The starting design is a nanobody against the Mycobacterium serine/threonine-protein kinase PknD. All structures and binding effects described here are computational predictions, not measurements.

Target sequence: MLPFTGLNGPTPVAVGPGGAVYVGDYYNNRVVQLASGSFAETELPFTGLKAPAGVAVDSSGAVYVCDAYNNRVLKLSAGASTQIVLPFTELVFPTAVAVDKTGAVYVSDSPKNQILKLPAGAGSPTVLPLSGLNHPEGVAVDAAGNVYVTDSNNNRVLKLPAH

Starting binder, numbered sequentially along the chain: QVQLVESGGGLVQAGGSLRLSCTASGRTDGLDLMAWFRQAPGKEREFLATVYLIDDSTYYMDSVKGRFTISRDKGKNTVYLQMDSLKPEDTAVYYCTAFTGPYDSRYYWGQGTQVTVSS

This is the structural model for those sequences.
């Protein structure tokens, strides 16, 4: 058992560079990191979180969180004390986030039945060409750029090939 | 295993008001949010407003902000949509929705209630 303390409804989990573990502590409105080896526990300096429902970490150690009750996705660069709000507009209760090798960010906009992609440095996202979604909850991306989506209310998993 | 029943739809003249209600039943002890959508003929479903059941905070789309108010009765598992200053373009079927949070990850829809705004 990993030695996190005081968790309440922890739901999203990600592993970052060097094996550190990041957890969205959903009902405590925080993101906590547990360092590999030492097991030092650190609360990340996100501000104003409400119901962190998704977490991802890129190869630089930047942390991405679905701040679900605030309808936004935040990014905190490794070592930074100030978060940025990624330019996902009109989100409704984002539930999952993933980041690929190019820095593109993928977000499930579950109540709107869509998955959004924000390429690194882009000013606005695009909707991925996935049809017939019903409350998609999870999103993941593999090393080749294939996108995997749990289409939860249809009881299926979809793959969108890289291209 | 959550059932949602909407009520309060009907015919109203432009400039009028209407209050919709939605009662959740079944396994409601894990609900994180309830929300309202609408769908006009030939249009996609449109999100309107949500209330987050943990802290009663609310969020509105700009198209209805200031005219529509979402609220709830904590003791009755009921949410309301107060619709004021109604316009003919508000004519639609209005749907109540609920989400059970990340543990269960289920999203439920009601059957809808018709609102018709005449000029």
């Amino acid at each position: 058992m990993l030695p996190f303390t005081g968790l309440n409804g922890p739901t999203p989990v990600a592993v970052g560079p060097g094996g550190a573990v990041y957890v969205g502590d959903y009902y405590n409105n925080r993101v906590v990191q547990l360092a590999s080896g030492s097991f030092a526990e650190t609360e990340l300096p996100f501000t104003g979180l409400k119901a962190p429902a998704g977490v991802a970490v890129d190869s630089s150690g930047a942390v991405y969180v679905c701040d679900a009750y605030n309808n936004r996705v935040l990014k905190l660069s490794a070592g930074a004390s100030t978060q940025i709000v990624l330019p996902f507009t009109e989100l409704v209760f984002p539930t999952a986030v993933a980041v690929d090798k190019t820095g593109a960010v993928y977000v499930s906009d579950s109540p709107k039945n869509q998955i959004l992609k924000l390429p690194a440095g882009a000013g606005s996202p695009t909707v991925l060409p996935l049809s017939g979604l019903n409350h998609p909850e999870g999103v993941a991306v593999d090393a080749a750029g294939n996108v995997y989506v749990t289409d939860s209310n249809n009881n299926r998993v979809l793959k969108l090939p890289a291209h | 295993q959550v059932q949602l029943v909407e009520s309060g739809g009907g015919l109203v003249q432009a400039g009028g008001s209407l209050r919709l209600s939605c009662t959740a039943s079944g396994r409601t002890d894990g609900l994180d949010l309830m929300a309202w959508f609408r769908q006009a003929p030939g249009k996609e479903r449109e999100f309107l407003a949500t209330v987050y059941l943990i802290d009663d905070s609310t969020y509105y789309m700009d198209s209805v902000k200031g005219r529509f108010t979402i609220s709830r009765d904590k003791g009755k598992n009921t949410v309301y949509l107060q619709m004021d200053s109604l316009k003919p373009e508000d004519t639609a079927v209005y749907y109540c929705t609920a989400f059970t949070g990340p543990y269960d990850s289920r999203y439920y829809w009601g059957q809808g209630t018709q609102v018709t705004v005449s000029s």

The binder's CDR1 meets target Y26, Y69 and F93, while CDR2 lies along Y27, K50, Y69, N71 and F93. CDR3 stretches from target G9 and T11 across F93 to P111 and H135, and framework residues touch E90, V92 and P111. Each candidate modifies the reference, the best design so far.

## Candidate 1: D55N/S105N

Binder D55 forms a salt bridge with target K50, and binder S105 grazes H135 and E137. As for D55N/S105N, the binder ends up binding worse in the prediction. No reliable pose emerges. Losing the charge pair may matter, but the two substitutions cannot be separated.

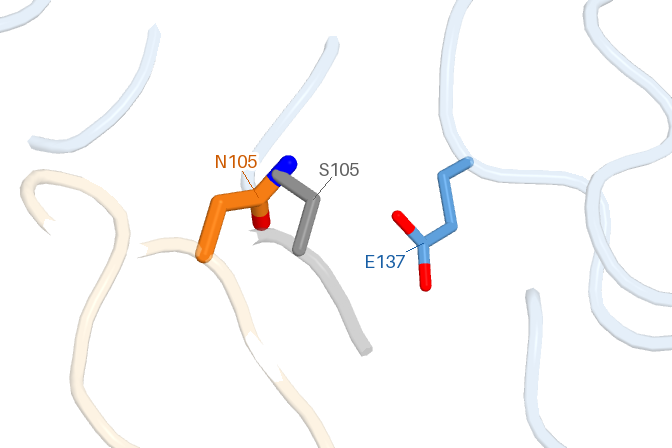
S105N near target E137, with the old side chain gray, the new one orange and target residues blue. The close-ups each come from a single predicted structure, whose polar contacts are dashed; some don't hold up in repeat predictions, and the text doesn't count them.

## Candidate 2: S57T

Binder S57, in CDR2, only brushes target K50. If S57T is introduced, predicted binding stays about the same. Threonine is just as marginal a contact, so its extra methyl seems to add little. Elsewhere, binder Y107 loses touch with P111. The reference stands.

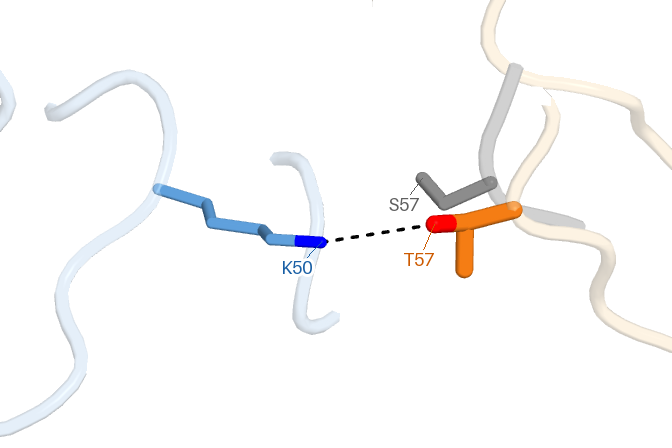
S57T beside target K50.

## Candidate 3: Y52H/P102Y

Binder Y52 rests against target Y69 and F93 and hydrogen-bonds to N71, while binder P102 lies on T11 and Y26. After Y52H/P102Y, the predicted affinity is lower, and the binder's placement is uncertain. Histidine's shorter reach or the loss of proline's rigidity in CDR3 could be responsible.

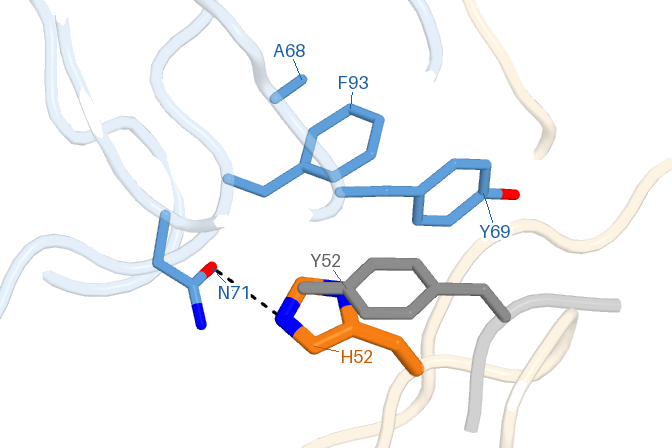
Y52H with target A68, Y69, N71 and F93.

## Candidate 4: D32F

In CDR1, binder D32 touches and hydrogen-bonds to target Y26, and makes a backbone hydrogen bond with Y69. For the D32F variant, the computed strength of binding shrinks. There is no dependable pose to inspect, but a bulky ring without hydrogen-bonding groups is probably a poor substitute for the small carboxylate.

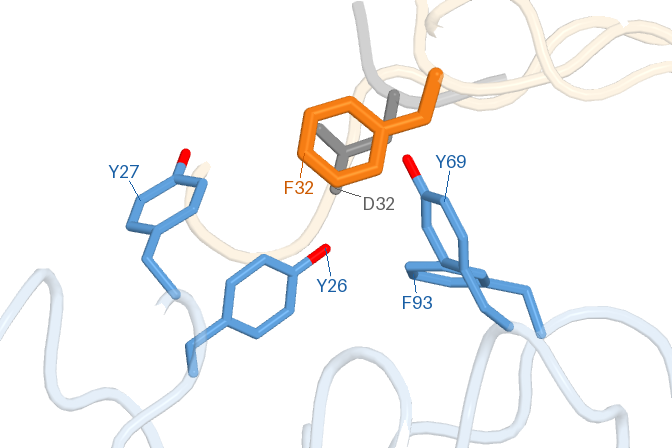
D32F among target Y26, Y27, Y69 and F93.

## Candidate 5: Y52F/F99L

Binder Y52 hydrogen-bonds to target N71 and touches Y69 and F93, and binder F99, in CDR3, also leans on F93. With Y52F/F99L, the binder is predicted to hold the target less firmly. The complex cannot be modelled with confidence. One substitution removes a hydroxyl and the other an aromatic ring, and either could account for the loss.

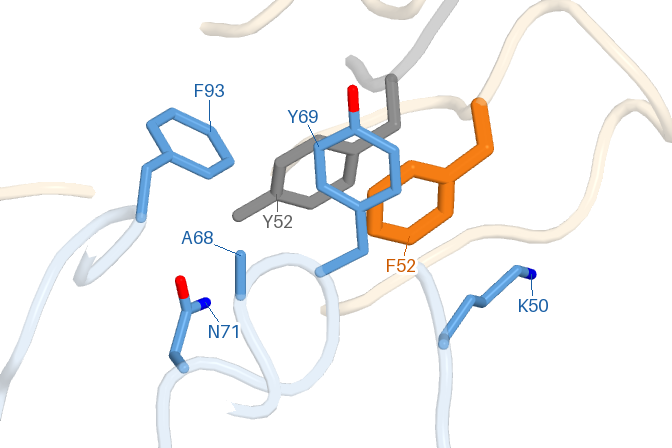
Y52F with target K50, A68, Y69, N71 and F93.

## Candidate 6: Y59W/F99Y

Binder Y59, in CDR2, sits against target N71, and binder F99 against F93. Following Y59W/F99Y, the binder is expected to bind about as tightly as the reference. Both new rings keep those partners, and binder S105 gains a hydrogen bond to E137. This pose appears to tolerate the larger aromatics without benefiting, and the pair is not kept.

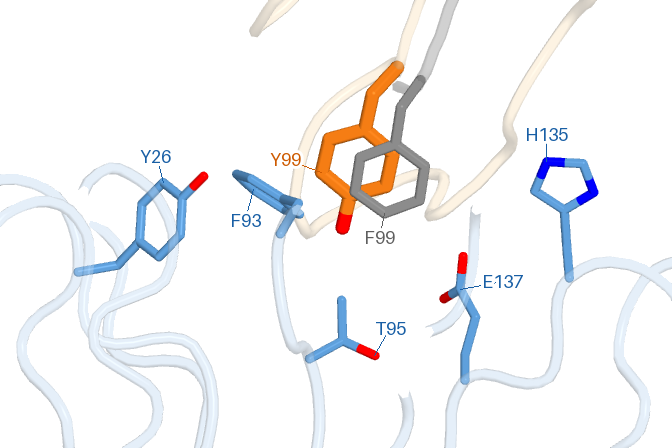
F99Y with target Y26, F93, T95, H135 and E137.

## Candidate 7: D32N/Y107R

Binder D32 hydrogen-bonds to target Y26 and Y69, and binder Y107, in CDR3, covers P111 and H135. As for D32N/Y107R, the modelled binder ends up binding worse. Without a trustworthy pose, the cost of neutralizing the aspartate cannot be told from that of placing a charge against the proline and histidine rings.

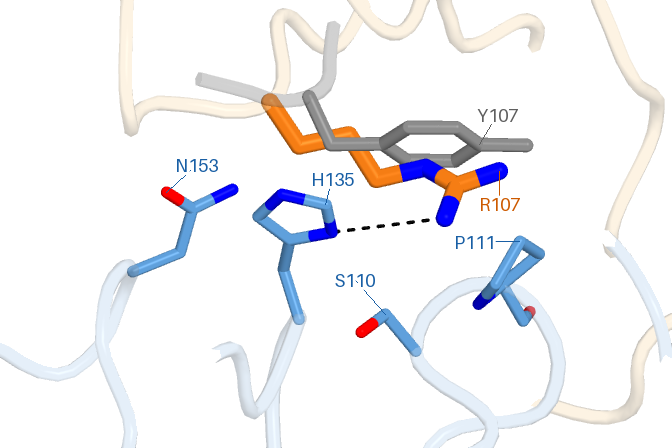
Y107R near target S110, P111, H135 and N153.

## Candidate 8: S57R

Binder S57 has only its glancing contact with target K50. If S57R is introduced, predicted binding improves greatly, and this becomes the reference. Arginine hydrogen-bonds to target N71 and the backbone of Y69, probably because it has the reach that serine and threonine lack.

The pose also shifts. Binder L33 gains target P111, F37 moves from P111 to K112, Y52 trades F93 for a hydrogen bond to the V92 backbone, and D32 loses its bond to Y26. Some of the gain may come from this reseating.

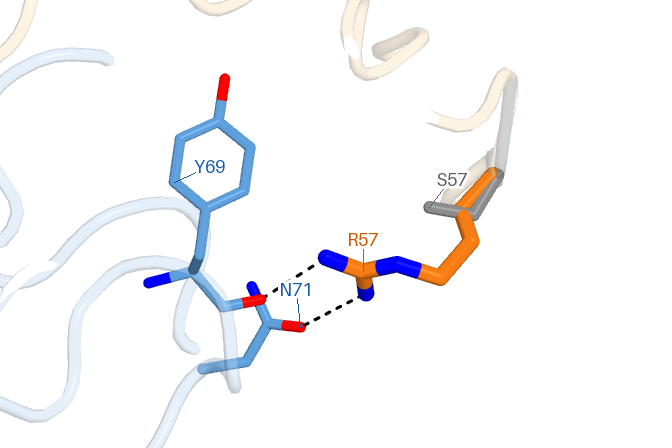
S57R with target Y69 and N71, the old binder laid onto the new pose.

## Candidate 9: Y59F/Y107M

Binder Y59 now lies on target E90 and V92. Binder Y107 touches P111, N113 and H135, hydrogen-bonds to N113 and the P111 backbone, and has a backbone hydrogen bond with N153. After Y59F/Y107M, the predicted affinity is higher, and both substitutions are carried forward.

F59 keeps the same partners. M107 still touches P111 and H135 and keeps the N153 bond but gives up the others, while binder S105 gains a hydrogen bond to H135. Nonpolar packing may matter more here than the tyrosine hydroxyls, though neither substitution can be credited alone.

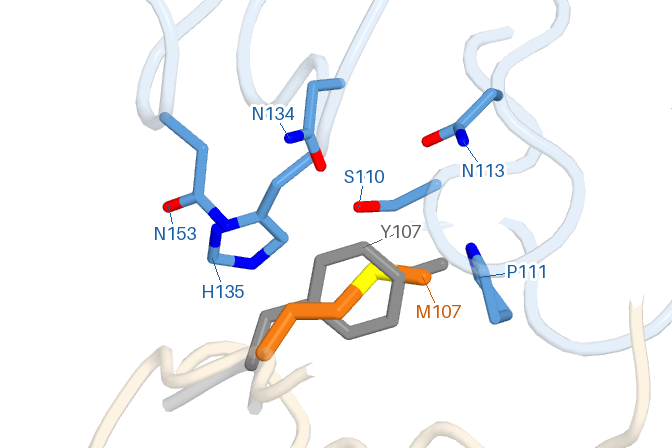
Y107M with target S110, P111, N113, N134, H135 and N153.

## Candidate 10: D32N

In the current pose, binder D32 touches target Y69 and F93 and hydrogen-bonds to Y69. For the D32N variant, the predicted strength of binding shrinks. Asparagine keeps these contacts and adds a backbone hydrogen bond with Y69, so the contacts do not explain the result. The negative charge itself may be useful.

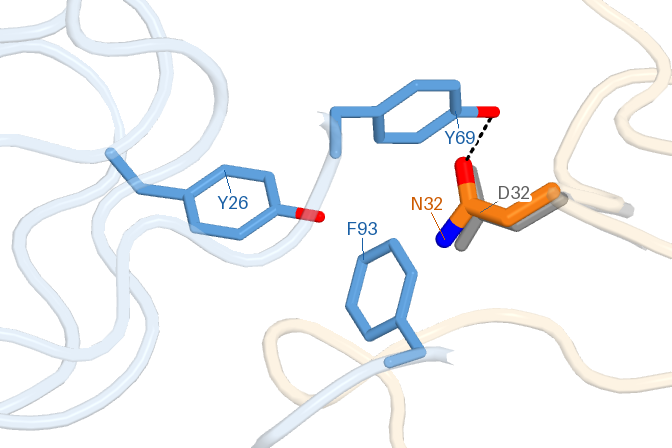
D32N with target Y26, Y69 and F93.

## Candidate 11: F99D

Binder F99 now nestles among target F93, S110, P111 and H135. With F99D, the binder is predicted to hold the target far less firmly. Aspartate makes only a hydrogen bond to H135, and neighboring contacts rearrange, with binder S105 losing its own bond to that residue. Stripping out the ring and burying a charge are both likely to be costly.

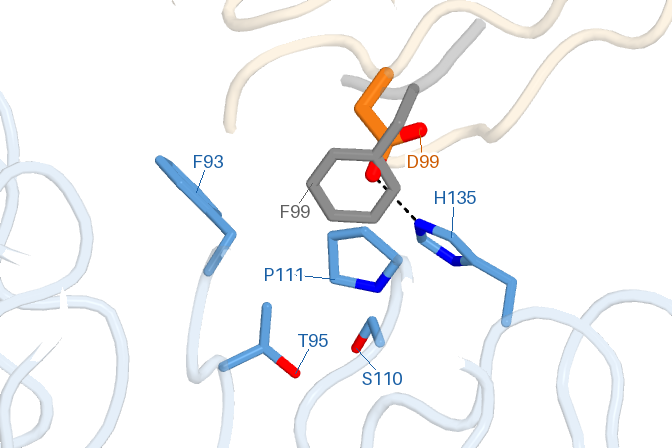
F99D with target F93, T95, S110, P111 and H135.

## Candidate 12: F99Y

The same F99 ring meets target F93, S110, P111 and H135. Following F99Y, the binder is expected to bind much less tightly. Tyrosine keeps most of these partners but exchanges S110 for T95. Binder S105 loses its bond to H135, while D32 regains one to Y26. F99Y was tolerated alongside Y59W before the pose shifted, so the more enclosed site may now be unable to accommodate a hydroxyl.

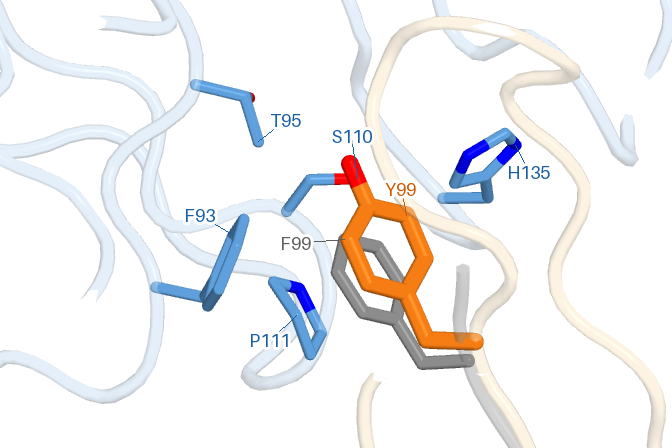
F99Y with target F93, T95, S110, P111 and H135.

## Candidate 13: Y52N/F59V

Binder Y52 touches target Y69 and V92 and hydrogen-bonds to N71 and the V92 backbone. Binder F59 covers E90 and V92. As for Y52N/F59V, the binder ends up binding far worse in the prediction, with no credible pose. Shrinking both rings at once probably leaves V92 poorly covered.

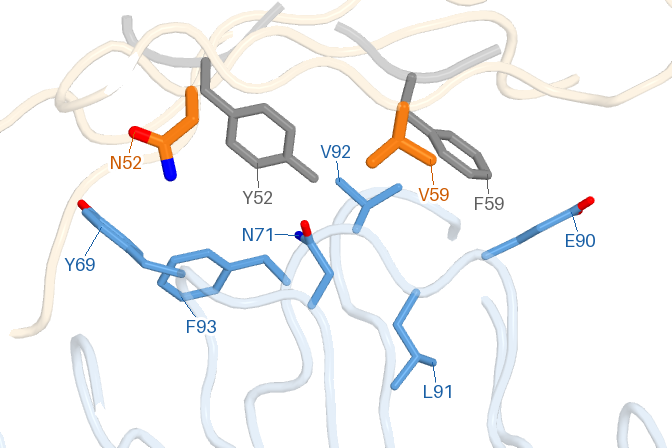
Y52N/F59V with target Y69, N71, E90, L91, V92 and F93.

## Candidate 14: G101F

Binder G101, in CDR3, scarcely reaches target Y26 and F93. If G101F is introduced, predicted binding improves, making this the reference. The ring contacts target T11, Y26, A53, F93 and T95, taking over A53 from binder P102. It appears to fill a largely nonpolar hollow that glycine leaves empty.

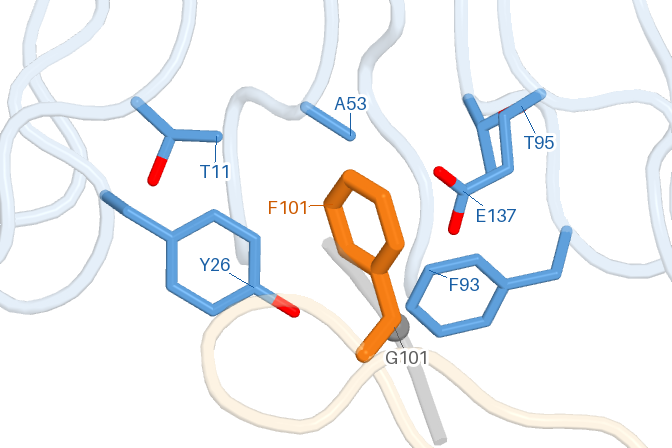
G101F with target T11, Y26, A53, F93, T95 and E137.

## Candidate 15: F99W

Binder F99 still sits against target F93, S110, P111 and H135. After F99W, the predicted affinity is lower. Tryptophan keeps these contacts, adds T95 and hydrogen-bonds to S110 and H135, but binder L33 loses target F93 and binder W109 no longer rests on N134. The larger ring may be pushing its neighbors off the surface.

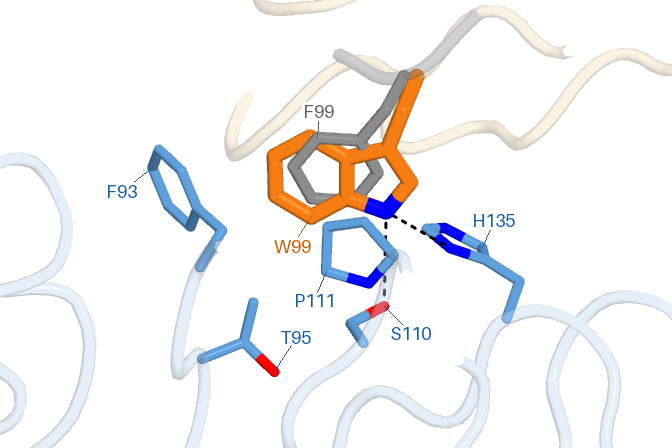
F99W with target F93, T95, S110, P111 and H135.

## Candidate 16: F101L

Binder F101 spans target T11, Y26, A53, F93 and T95. For the F101L variant, the computed strength of binding shrinks sharply. Leucine reaches only F93 and T95, and new backbone hydrogen bonds from binder D32, S105 and R106 do not compensate. Hydrophobicity alone seems insufficient without the ring's breadth.

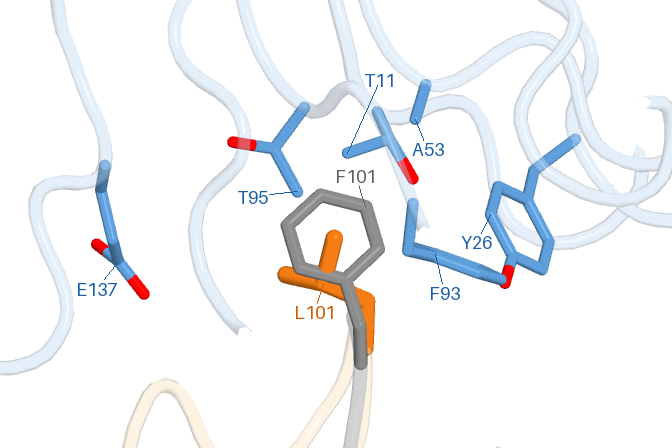
F101L with target T11, Y26, A53, F93, T95 and E137.

## Candidate 17: R57H/F59Y

Binder R57 hydrogen-bonds to target N71 and the Y69 backbone, and binder F59 lies on E90 and V92. With R57H/F59Y, the binder is predicted to hold the target less firmly. Histidine only skims Y69 and N71, while tyrosine keeps phenylalanine's contacts. The lost hydrogen bonds are the likelier cause, although the restored hydroxyl may contribute.

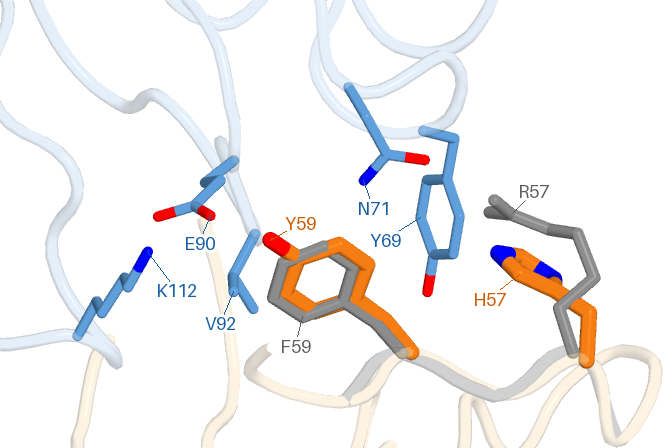
R57H/F59Y with target Y69, N71, E90, V92 and K112.

## What the target favors

The best design is candidate 14, which carries S57R/Y59F/G101F/Y107M. It has a confidently modelled interface and is predicted to bind far better than the start.

Final binder: QVQLVESGGGLVQAGGSLRLSCTASGRTDGLDLMAWFRQAPGKEREFLATVYLIDDRTFYMDSVKGRFTISRDKGKNTVYLQMDSLKPEDTAVYYCTAFTFPYDSRMYWGQGTQVTVSS

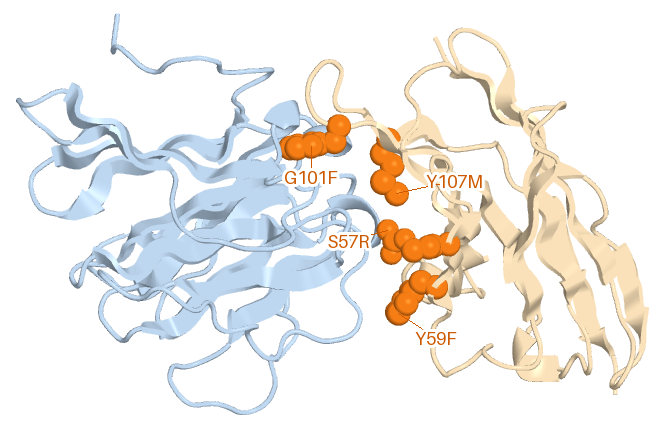
The final complex, with the target pale blue, the binder pale orange and side chains that differ from the start as orange spheres.

The predictions favor phenylalanine at binder positions 99 and 101, on the patches around target F93. Position 101 rewards a broad ring over glycine or leucine. In the shifted pose, position 99 does worse with a charge, a hydroxyl or a larger ring.

In CDR2, they favor a long hydrogen-bond donor, R57, reaching target N71 and the Y69 backbone, with Y52 and F59 covering V92. Every candidate that replaces Y52 fares worse, though each carries a second substitution. M107 over target P111 and H135 is favored in combination with F59, and position 32, beside target Y69, prefers aspartate.

The predictions argue against shrinking the interface aromatics, neutralizing D32, or pursuing extra hydrogen bonds at the expense of fit.